Student: A strand glutamate sits in the middle of this site, on a GIY-YIG nuclease family protein, and the binder is a nanobody.

The target sequence is: MNYNSQYYVYIMSNSYNTVLYIGFTNDLMRRVMEHHNGAIEGFSKKYHCHKLVYYEEYDMMVDAKKREKQLKEWNRAWKDELINKMNPTRKDLSENWDKEGFICDSY

The starting nanobody is: QVQLVESGGALVQPGGSLRLSCAASGFTFSTHAVRWYRQAPGKEREWVAGISGPEAPTKYEDSVKGRFTISRDDARNTVYLQMNSLKPEDTAVYYCAKRHGGSTGLPKDYWGQGTQVTVSS

Computed backbone of the complex, before any changes:
């Protein structure tokens, strides 16, 4: 049993909160930095989704993958409601991670 | 800033019940994963149970399934471990823990101080 495993379902946004990107990862900080540097091809890079506005943590990959699929099927209003409960101002939840000792190497 | 405080540990007889609490400050449990661990004297710390995500899926170590229940009260920002049918082998210091972030660096776990559970006849 791997008690150290942790999985994340997360939502990135552009600066104007008009575009949302939903993803899944086992390493949230690295994935967020990849979004920042444009290393994630496709939709996120095209629309500059650099701001982490929401995430959920899971012990099991199956629960996280199920949730990711669910969120991708939701309409925009439902996603906005979910984000607003946790992060009504849509601030970047990752903005202080470098000060907390979670520094990624430069890209 | 992140702080976890366990309480509720006691001396109980075999077959008894006990409820442990883990109160949090500096973050909210509703979207985060929280785990209970225990450590008996001379043994390695072992995972017991976990609760995660907004829909609160739970997971248990095989030896406690059916006897222990993890639950979460989001209004009180507290996680509970209800322990029923206690056995002497459940004797340990119980810790709640939360992993900080998901960076590729070392994850930083936050631990409480622990609470002693002793099951003896």
């Amino acid at each position: 049993m791997n008690y150290n495993s942790q999985y994340y379902v997360y939502i990135m946004s552009n600066s104007y909160n008009t575009v949302l990107y939903i993803g899944f990862t086992n390493d949230l900080m690295r994935r967020v930095m990849e979004h920042h540097n444009g290393a994630i091809e496709g939709f996120s890079k095209k629309y500059h989704c650099h701001k982490l506005v929401y995430y959920e943590e899971y012990d099991m990959m199956v629960d996280a993958k199920k949730r990711e699929k669910q969120l991708k099927e939701w309409n925009r209003a439902w996603k906005d409601e979910l984000i607003n409960k946790m992060n009504p101002t849509r601030k970047d939840l990752s903005e202080n991670w470098d000060k907390e000792g979670f520094i990624c190497d430069s890209y | 800033q992140v702080q976890l405080v366990e309480s509720g540990g006691a001396l109980v007889q075999p077959g008894g019940s006990l409820r442990l609490s883990c109160a949090a400050s500096g973050f909210t449990f509703s979207t985060h994963a929280v785990r209970w661990y225990r450590q008996a004297p001379g043994k390695e710390r072992e995972w017991v149970a976990g609760i995660s995500g907004p829909e609160a899926p739970t997971k248990y170590e095989d030896s406690v399934k059916g006897r222990f229940t993890i639950s979460r009260d989001d209004a009180r920002n507290t996680v509970y471990l209800q322990m029923n049918s206690l056995k002497p082998e459940d004797t340990a210091v119980y810790y709640c823990a939360k992993r900080h972030g998901g960076s590729t660096g070392l994850p930083k776990d936050y631990w409480g101080q622990g609470t002693q559970v002793t099951v003896s006849s």

How do they meet?

Tutor: All structures and outcomes here come from computation, not experiment. Numbering runs sequentially along each chain, with no antibody scheme. Your glutamate is target E57, which forms hydrogen bonds with the backbone of binder T31, A33 and G53 and a salt bridge with binder K98. Each step is compared with the baseline, the best design so far.

Student: What does G102V in CDR3 do?

Tutor: It is predicted to be neutral, so the baseline stays. The glycine backbone hydrogen-bonds to target Y8, whereas valine lies against target L28, M29 and W97. The new hydrophobic contact may just offset the lost bond, though contacts elsewhere change too.

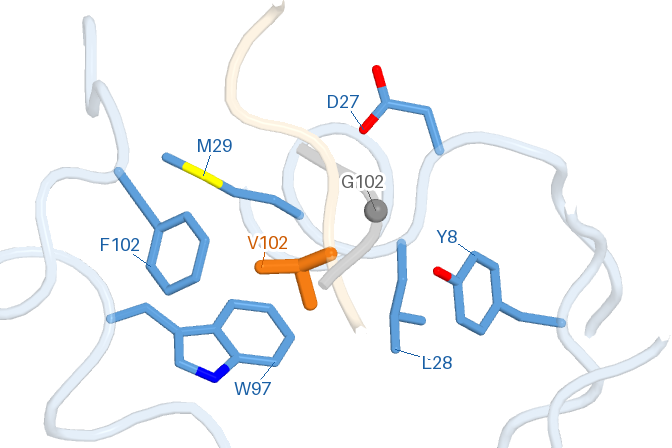
G102V is shown with target Y8, L28, M29 and W97, with the old residue in gray, the new side chain in orange and the target's residues in blue. Each close-up shows one of several predicted models, with close polar atoms joined by dashes; the description keeps to bonds found in a majority of the models.

Student: And S52R, in CDR2?

Tutor: That is a large predicted loss. Serine rests against target Y58 and hydrogen-bonds to the backbone of target D59. The arginine variant cannot be placed reliably, so its contacts are unknown. A long side chain probably does not fit where the chains run so close.

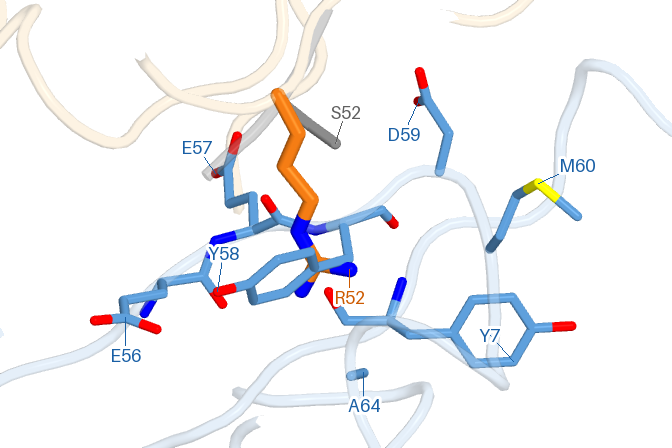
S52R is laid onto the earlier design's pose, near target E57, Y58, D59 and M60.

Student: What about R99L in CDR3?

Tutor: Predicted affinity rises, and this becomes the baseline. Arginine touches target N4 and Q6 and hydrogen-bonds to the N4 backbone. Leucine stays against N4 and bonds to Q6 through its own backbone. The bond to target Y8 passes from binder G102 to H100, and binder E55 gains a salt bridge with target R67. The benefit may come from this wider resettling more than from leucine itself.

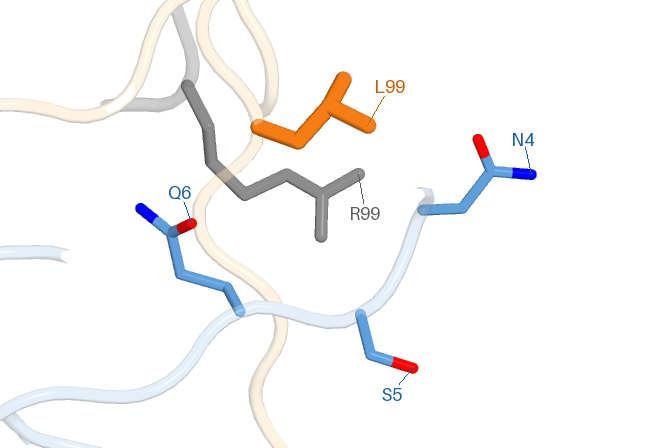
R99L is shown beside target N4, S5 and Q6.

Student: How do G53M in CDR2 and L106I in CDR3 fare together?

Tutor: The pair is predicted to be strongly deleterious. Methionine touches target E56 and Y58, but the glycine's backbone-to-backbone bond with target E57 disappears, and binder T31 and P54 lose contact with E56. Binder L106 only grazes target M29 and G101, and isoleucine finds no lasting partner. Disrupted backbone pairing is a plausible cause, although neither substitution is tested alone.

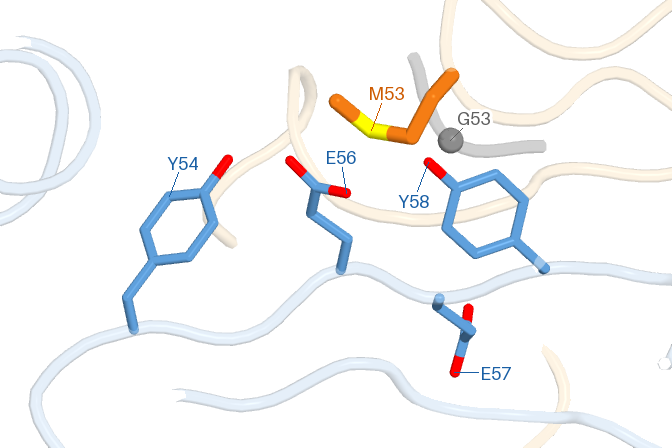
G53M is shown with target Y54, E56, E57 and Y58.

Student: What happens with A33V in CDR1?

Tutor: It is predicted to be harmless, with no gain, so alanine stays. Valine preserves the backbone bond and contact with target E57 and also reaches target Y58 and D59, while binder K59 loses touch with target Y3. There seems to be room for a slightly larger side chain, but little reward for filling it.

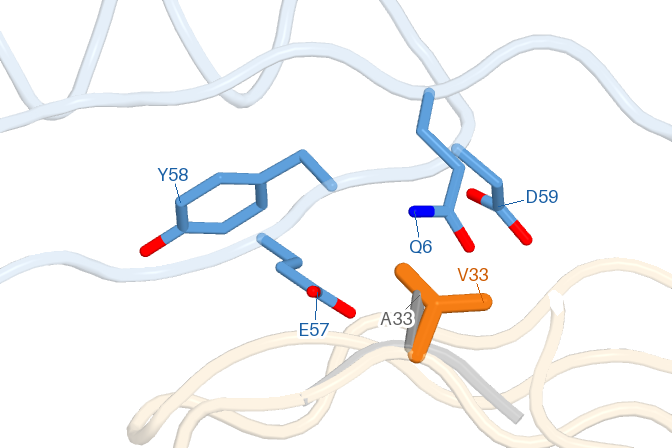
A33V appears beside target Q6, E57, Y58 and D59.

Student: And A56K in CDR2?

Tutor: This is probably a predicted loss, and it is not kept. Alanine sits against target Y58 and D63, while lysine holds no regular contact with the target. A nearby aspartate does not guarantee a salt bridge, and a methyl group may suit this spot better than a long, flexible chain.

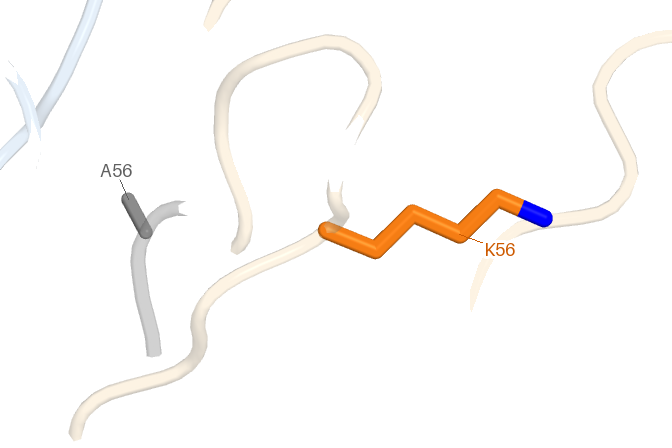
A56K is shown with the old binder laid onto the new pose and no target residue close enough to draw.

Student: What does H32S do in CDR1?

Tutor: It is predicted to be beneficial, and it joins R99L in the baseline. Histidine lies against target Y55 and E57 and hydrogen-bonds to E57, whereas serine only brushes that glutamate. Losing contacts does not explain a gain. Perhaps the smaller residue eases crowding between binder T31 and A33, which both bond to E57.

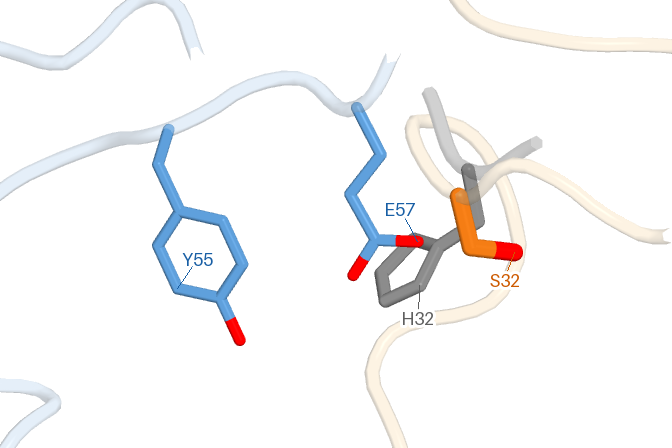
H32S is shown next to target Y55 and E57.

Student: Suppose L99R now returns arginine to CDR3?

Tutor: Predicted affinity is about unchanged, so leucine stays. Arginine regains its bond to the backbone of target N4 and retains the backbone bond to target Q6. The pose shifts, with binder R35 gaining a salt bridge to target D59 and binder P54 losing its bond to target Y58, among other exchanges. Leucine's earlier advantage therefore seems to depend on context, since it is not evident with serine at binder position 32.

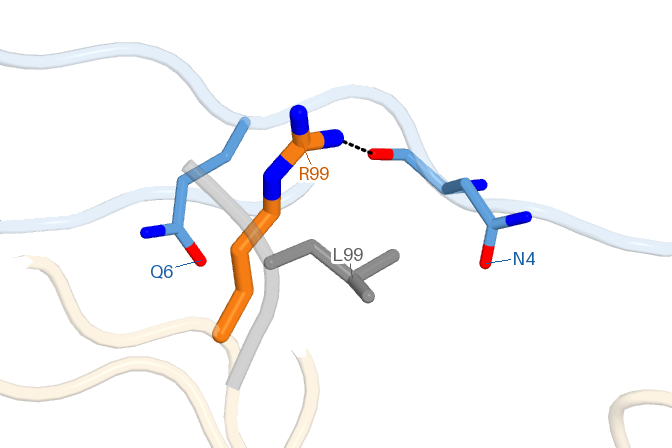
L99R is shown with target N4 and Q6.

Student: What about T31L in CDR1 with P54V in CDR2?

Tutor: That variant is expected to be a weaker binder. Leucine adds contact with target Y54 and M86 but lacks the hydroxyl through which threonine bonds to the backbone of target Y55. Valine retains proline's contacts with target E56 and Y58 and adds target R67, while binder K59 loses its packing against target D59. The missing hydroxyl or a less rigid loop could be responsible, and this step cannot separate them.

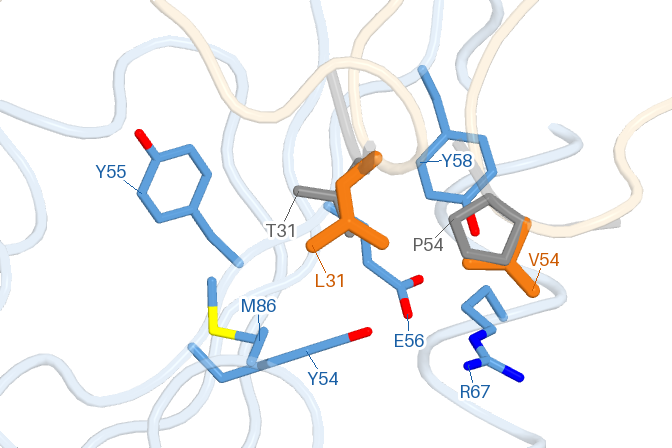
T31L and P54V are shown with target Y54, Y55, E56, Y58, R67 and M86.

Student: How does G101I in CDR3 fare?

Tutor: It is predicted to be neutral and is not carried forward. Glycine has only glancing contact with target Q6 and N26. Isoleucine settles against target Y8, L28 and W97, and binder L99 gains contact with Q6. That looks like a good chemical match, so the contacts do not explain the lack of benefit.

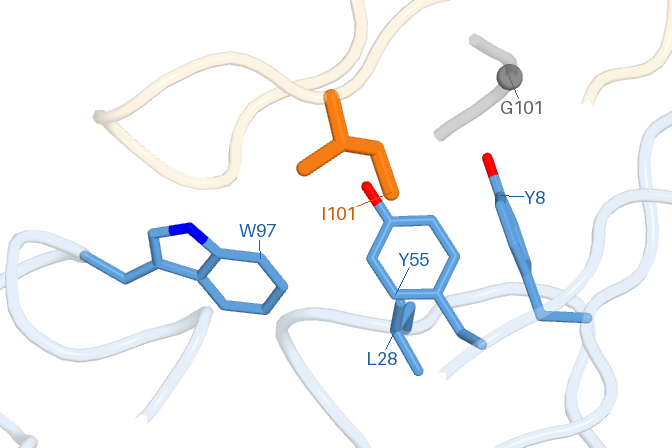
G101I is shown near target Y8, L28, Y55 and W97, with the old binder laid onto the new pose.

Student: And G50H in CDR2?

Tutor: Predicted affinity falls sharply. Glycine scarcely reaches target D59, and histidine presses against it. Meanwhile binder T28 parts from target M86, and framework Y37 from target N4. The ring may act as a wedge, making a local contact while loosening others.

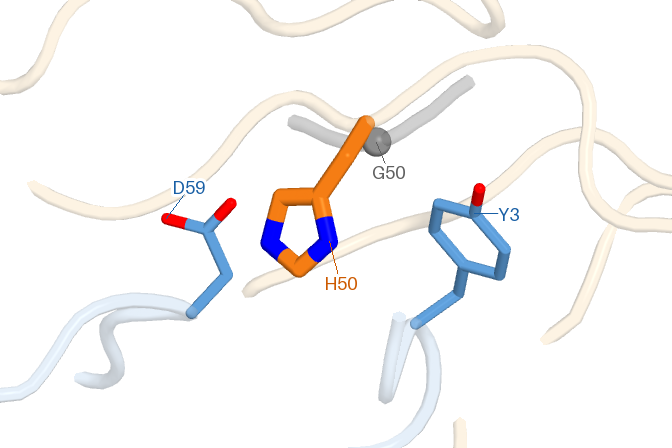
G50H is shown beside target Y3 and D59.

Student: What does P54H do in the same loop?

Tutor: It is predicted to be very harmful. Proline touches target E56 and makes a backbone hydrogen bond to target Y58. Histidine touches both and bonds to target R67, but the bond to Y58 goes. Binder E55 also loses its bond to target Q70, and binder Y37 and K59 lose packing against target N4 and D59, respectively. Proline may hold the loop in a shape that serves its neighbours, which would also fit the step containing P54V.

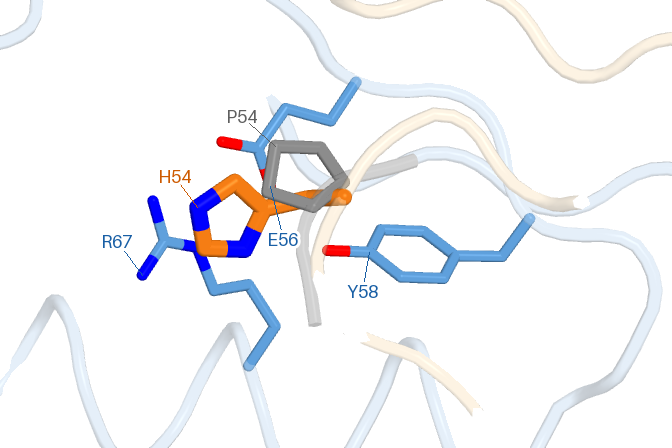
P54H appears with target E56, Y58 and R67.

Student: What about G26K in CDR1 with S103Y in CDR3?

Tutor: Together they are predicted to be neutral, and the baseline stands. Neither glycine nor lysine at binder position 26 engages the target consistently. Serine skims target D27 and R30, while tyrosine bonds to target Y55 through its backbone, an interaction that does not directly use the ring.

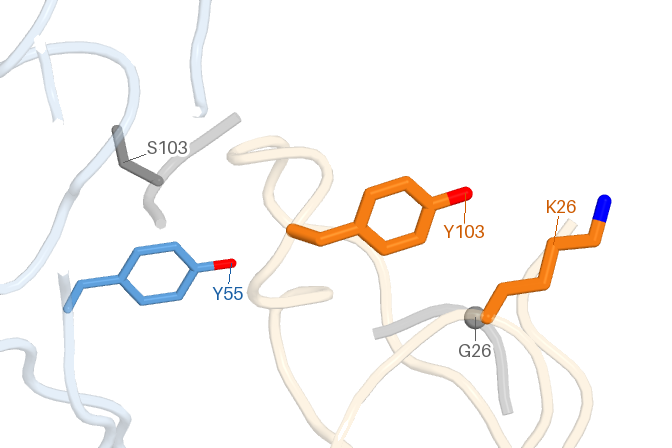
S103Y and G26K are shown with target Y55, with the old binder laid onto the new pose.

Student: And P57N in CDR2 with L106S in CDR3?

Tutor: The result is a large predicted loss. In the baseline, the proline lightly touches target D63 and the leucine rests on target C104. The variant has no dependable placement, so there are no new contacts to compare. Losing loop rigidity, hydrophobic contact or both could account for it.

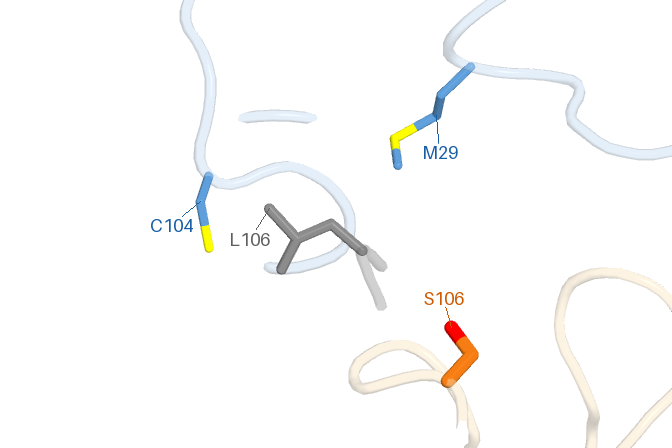
L106S is laid onto the earlier design's pose, beside target M29 and C104.

Student: What does P57T do by itself?

Tutor: Predicted affinity falls. Threonine has the same faint contact with target D63 as proline, but its neighbours suffer. Binder P54 loses its backbone bond to target Y58, binder A56 leaves that ring, and binder E55 loses its bond to target Q70. This suggests that the proline matters mainly by shaping CDR2.

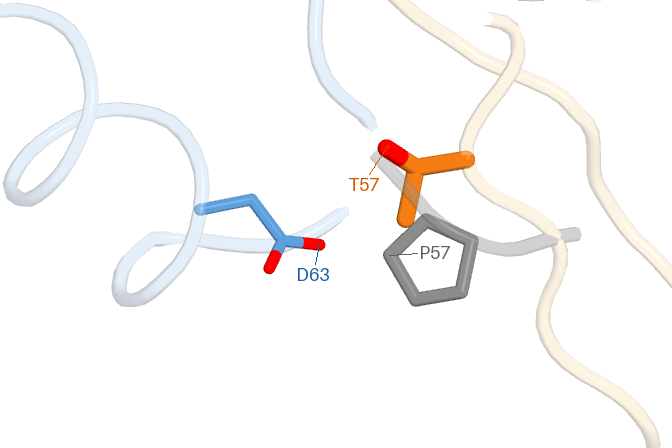
P57T is shown next to target D63.

Student: How about E55K in CDR2?

Tutor: This variant is expected to be a much weaker binder. Glutamate forms a salt bridge with target R67 and a hydrogen bond with target Q70, and lysine keeps neither. The pose shifts, breaking contacts with target N4 and Y58 as well. A positive charge facing the arginine is likely to be repelled.

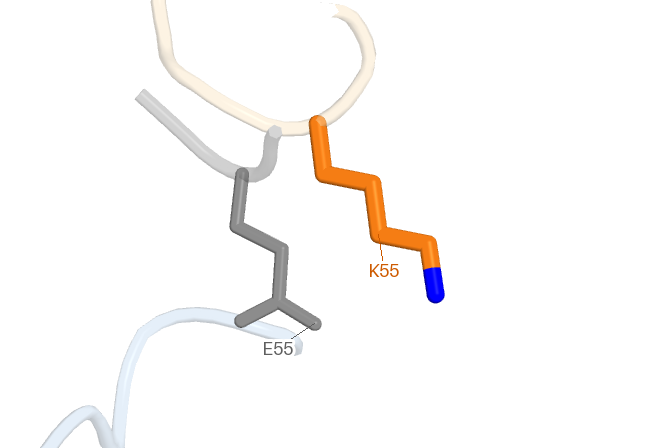
E55K is shown with the old binder laid onto the new pose and no target residue near enough to draw.

Student: What happens with G102L and S103E, both in CDR3?

Tutor: They bring a predicted gain, and both enter the baseline. The glycine and serine make only marginal contacts around target D27. Leucine nestles against target Y8, L28 and W97 and makes a backbone bond to W97, while binder H100 gains contacts with target N4 and Q6. The new glutamate lies near target E57, a pairing of like charges that looks unfavorable. It is tempting to credit leucine, but neither substitution is isolated, and G102V and G101I reach the same patch with no predicted benefit.

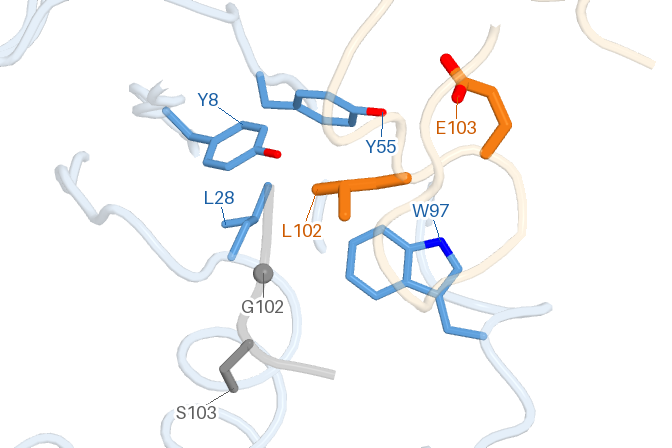
G102L and S103E are shown with target Y8, L28, Y55 and W97, with the old binder laid onto the new pose.

Student: Which design ranks best overall?

Tutor: The one carrying H32S, R99L, G102L and S103E. It is expected to be a much stronger binder than the start, and its interface is modelled with confidence.

Its sequence is: QVQLVESGGALVQPGGSLRLSCAASGFTFSTSAVRWYRQAPGKEREWVAGISGPEAPTKYEDSVKGRFTISRDDARNTVYLQMNSLKPEDTAVYYCAKLHGLETGLPKDYWGQGTQVTVSS

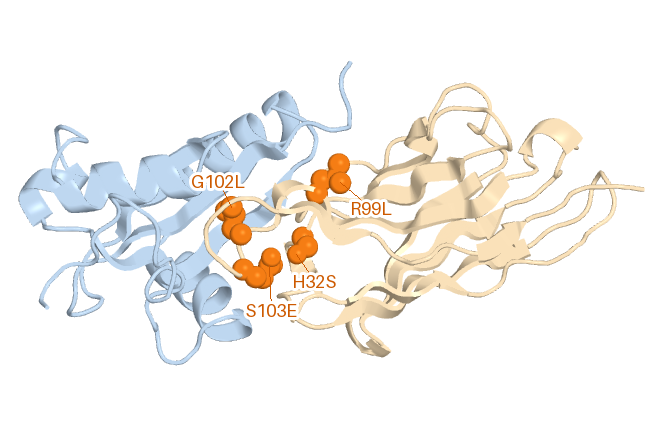
The whole final complex is shown with the target in pale blue, the binder in pale orange and the side chains that differ from the start as orange spheres.

Student: So what does this target want from a binder?

Tutor: The predictions favor a close backbone fit along target E57 and Y58, carried by binder T31, A33, G53 and P54, with binder K98 supplying a positive partner for E57. Around that core, binder R35, Y37, W47, L99 and H100 hold the target's N-terminal stretch from Y3 to Y8, and binder K59 pairs with target D59 and D63. Several of these binder residues are never varied, so their roles rest on modelled contacts alone.

On the binder, the predictions favor small residues near the core: serine at 32 and 52, glycine at 50 and probably 53, alanine or valine at 33, and probably alanine at 56. They also favor prolines at 54 and 57, and glutamate at 55, which can pair with target R67. CDR3 is more tolerant. Leucine at 99 matches or beats arginine, and leucine at 102, facing the hydrophobic patch around target W97, is favored together with glutamate at 103.

They argue against adding bulk to CDR2, replacing its prolines or reversing the charge at binder position 55. Extra contacts alone are a poor guide, especially when they come at the expense of backbone hydrogen bonds to the target strand.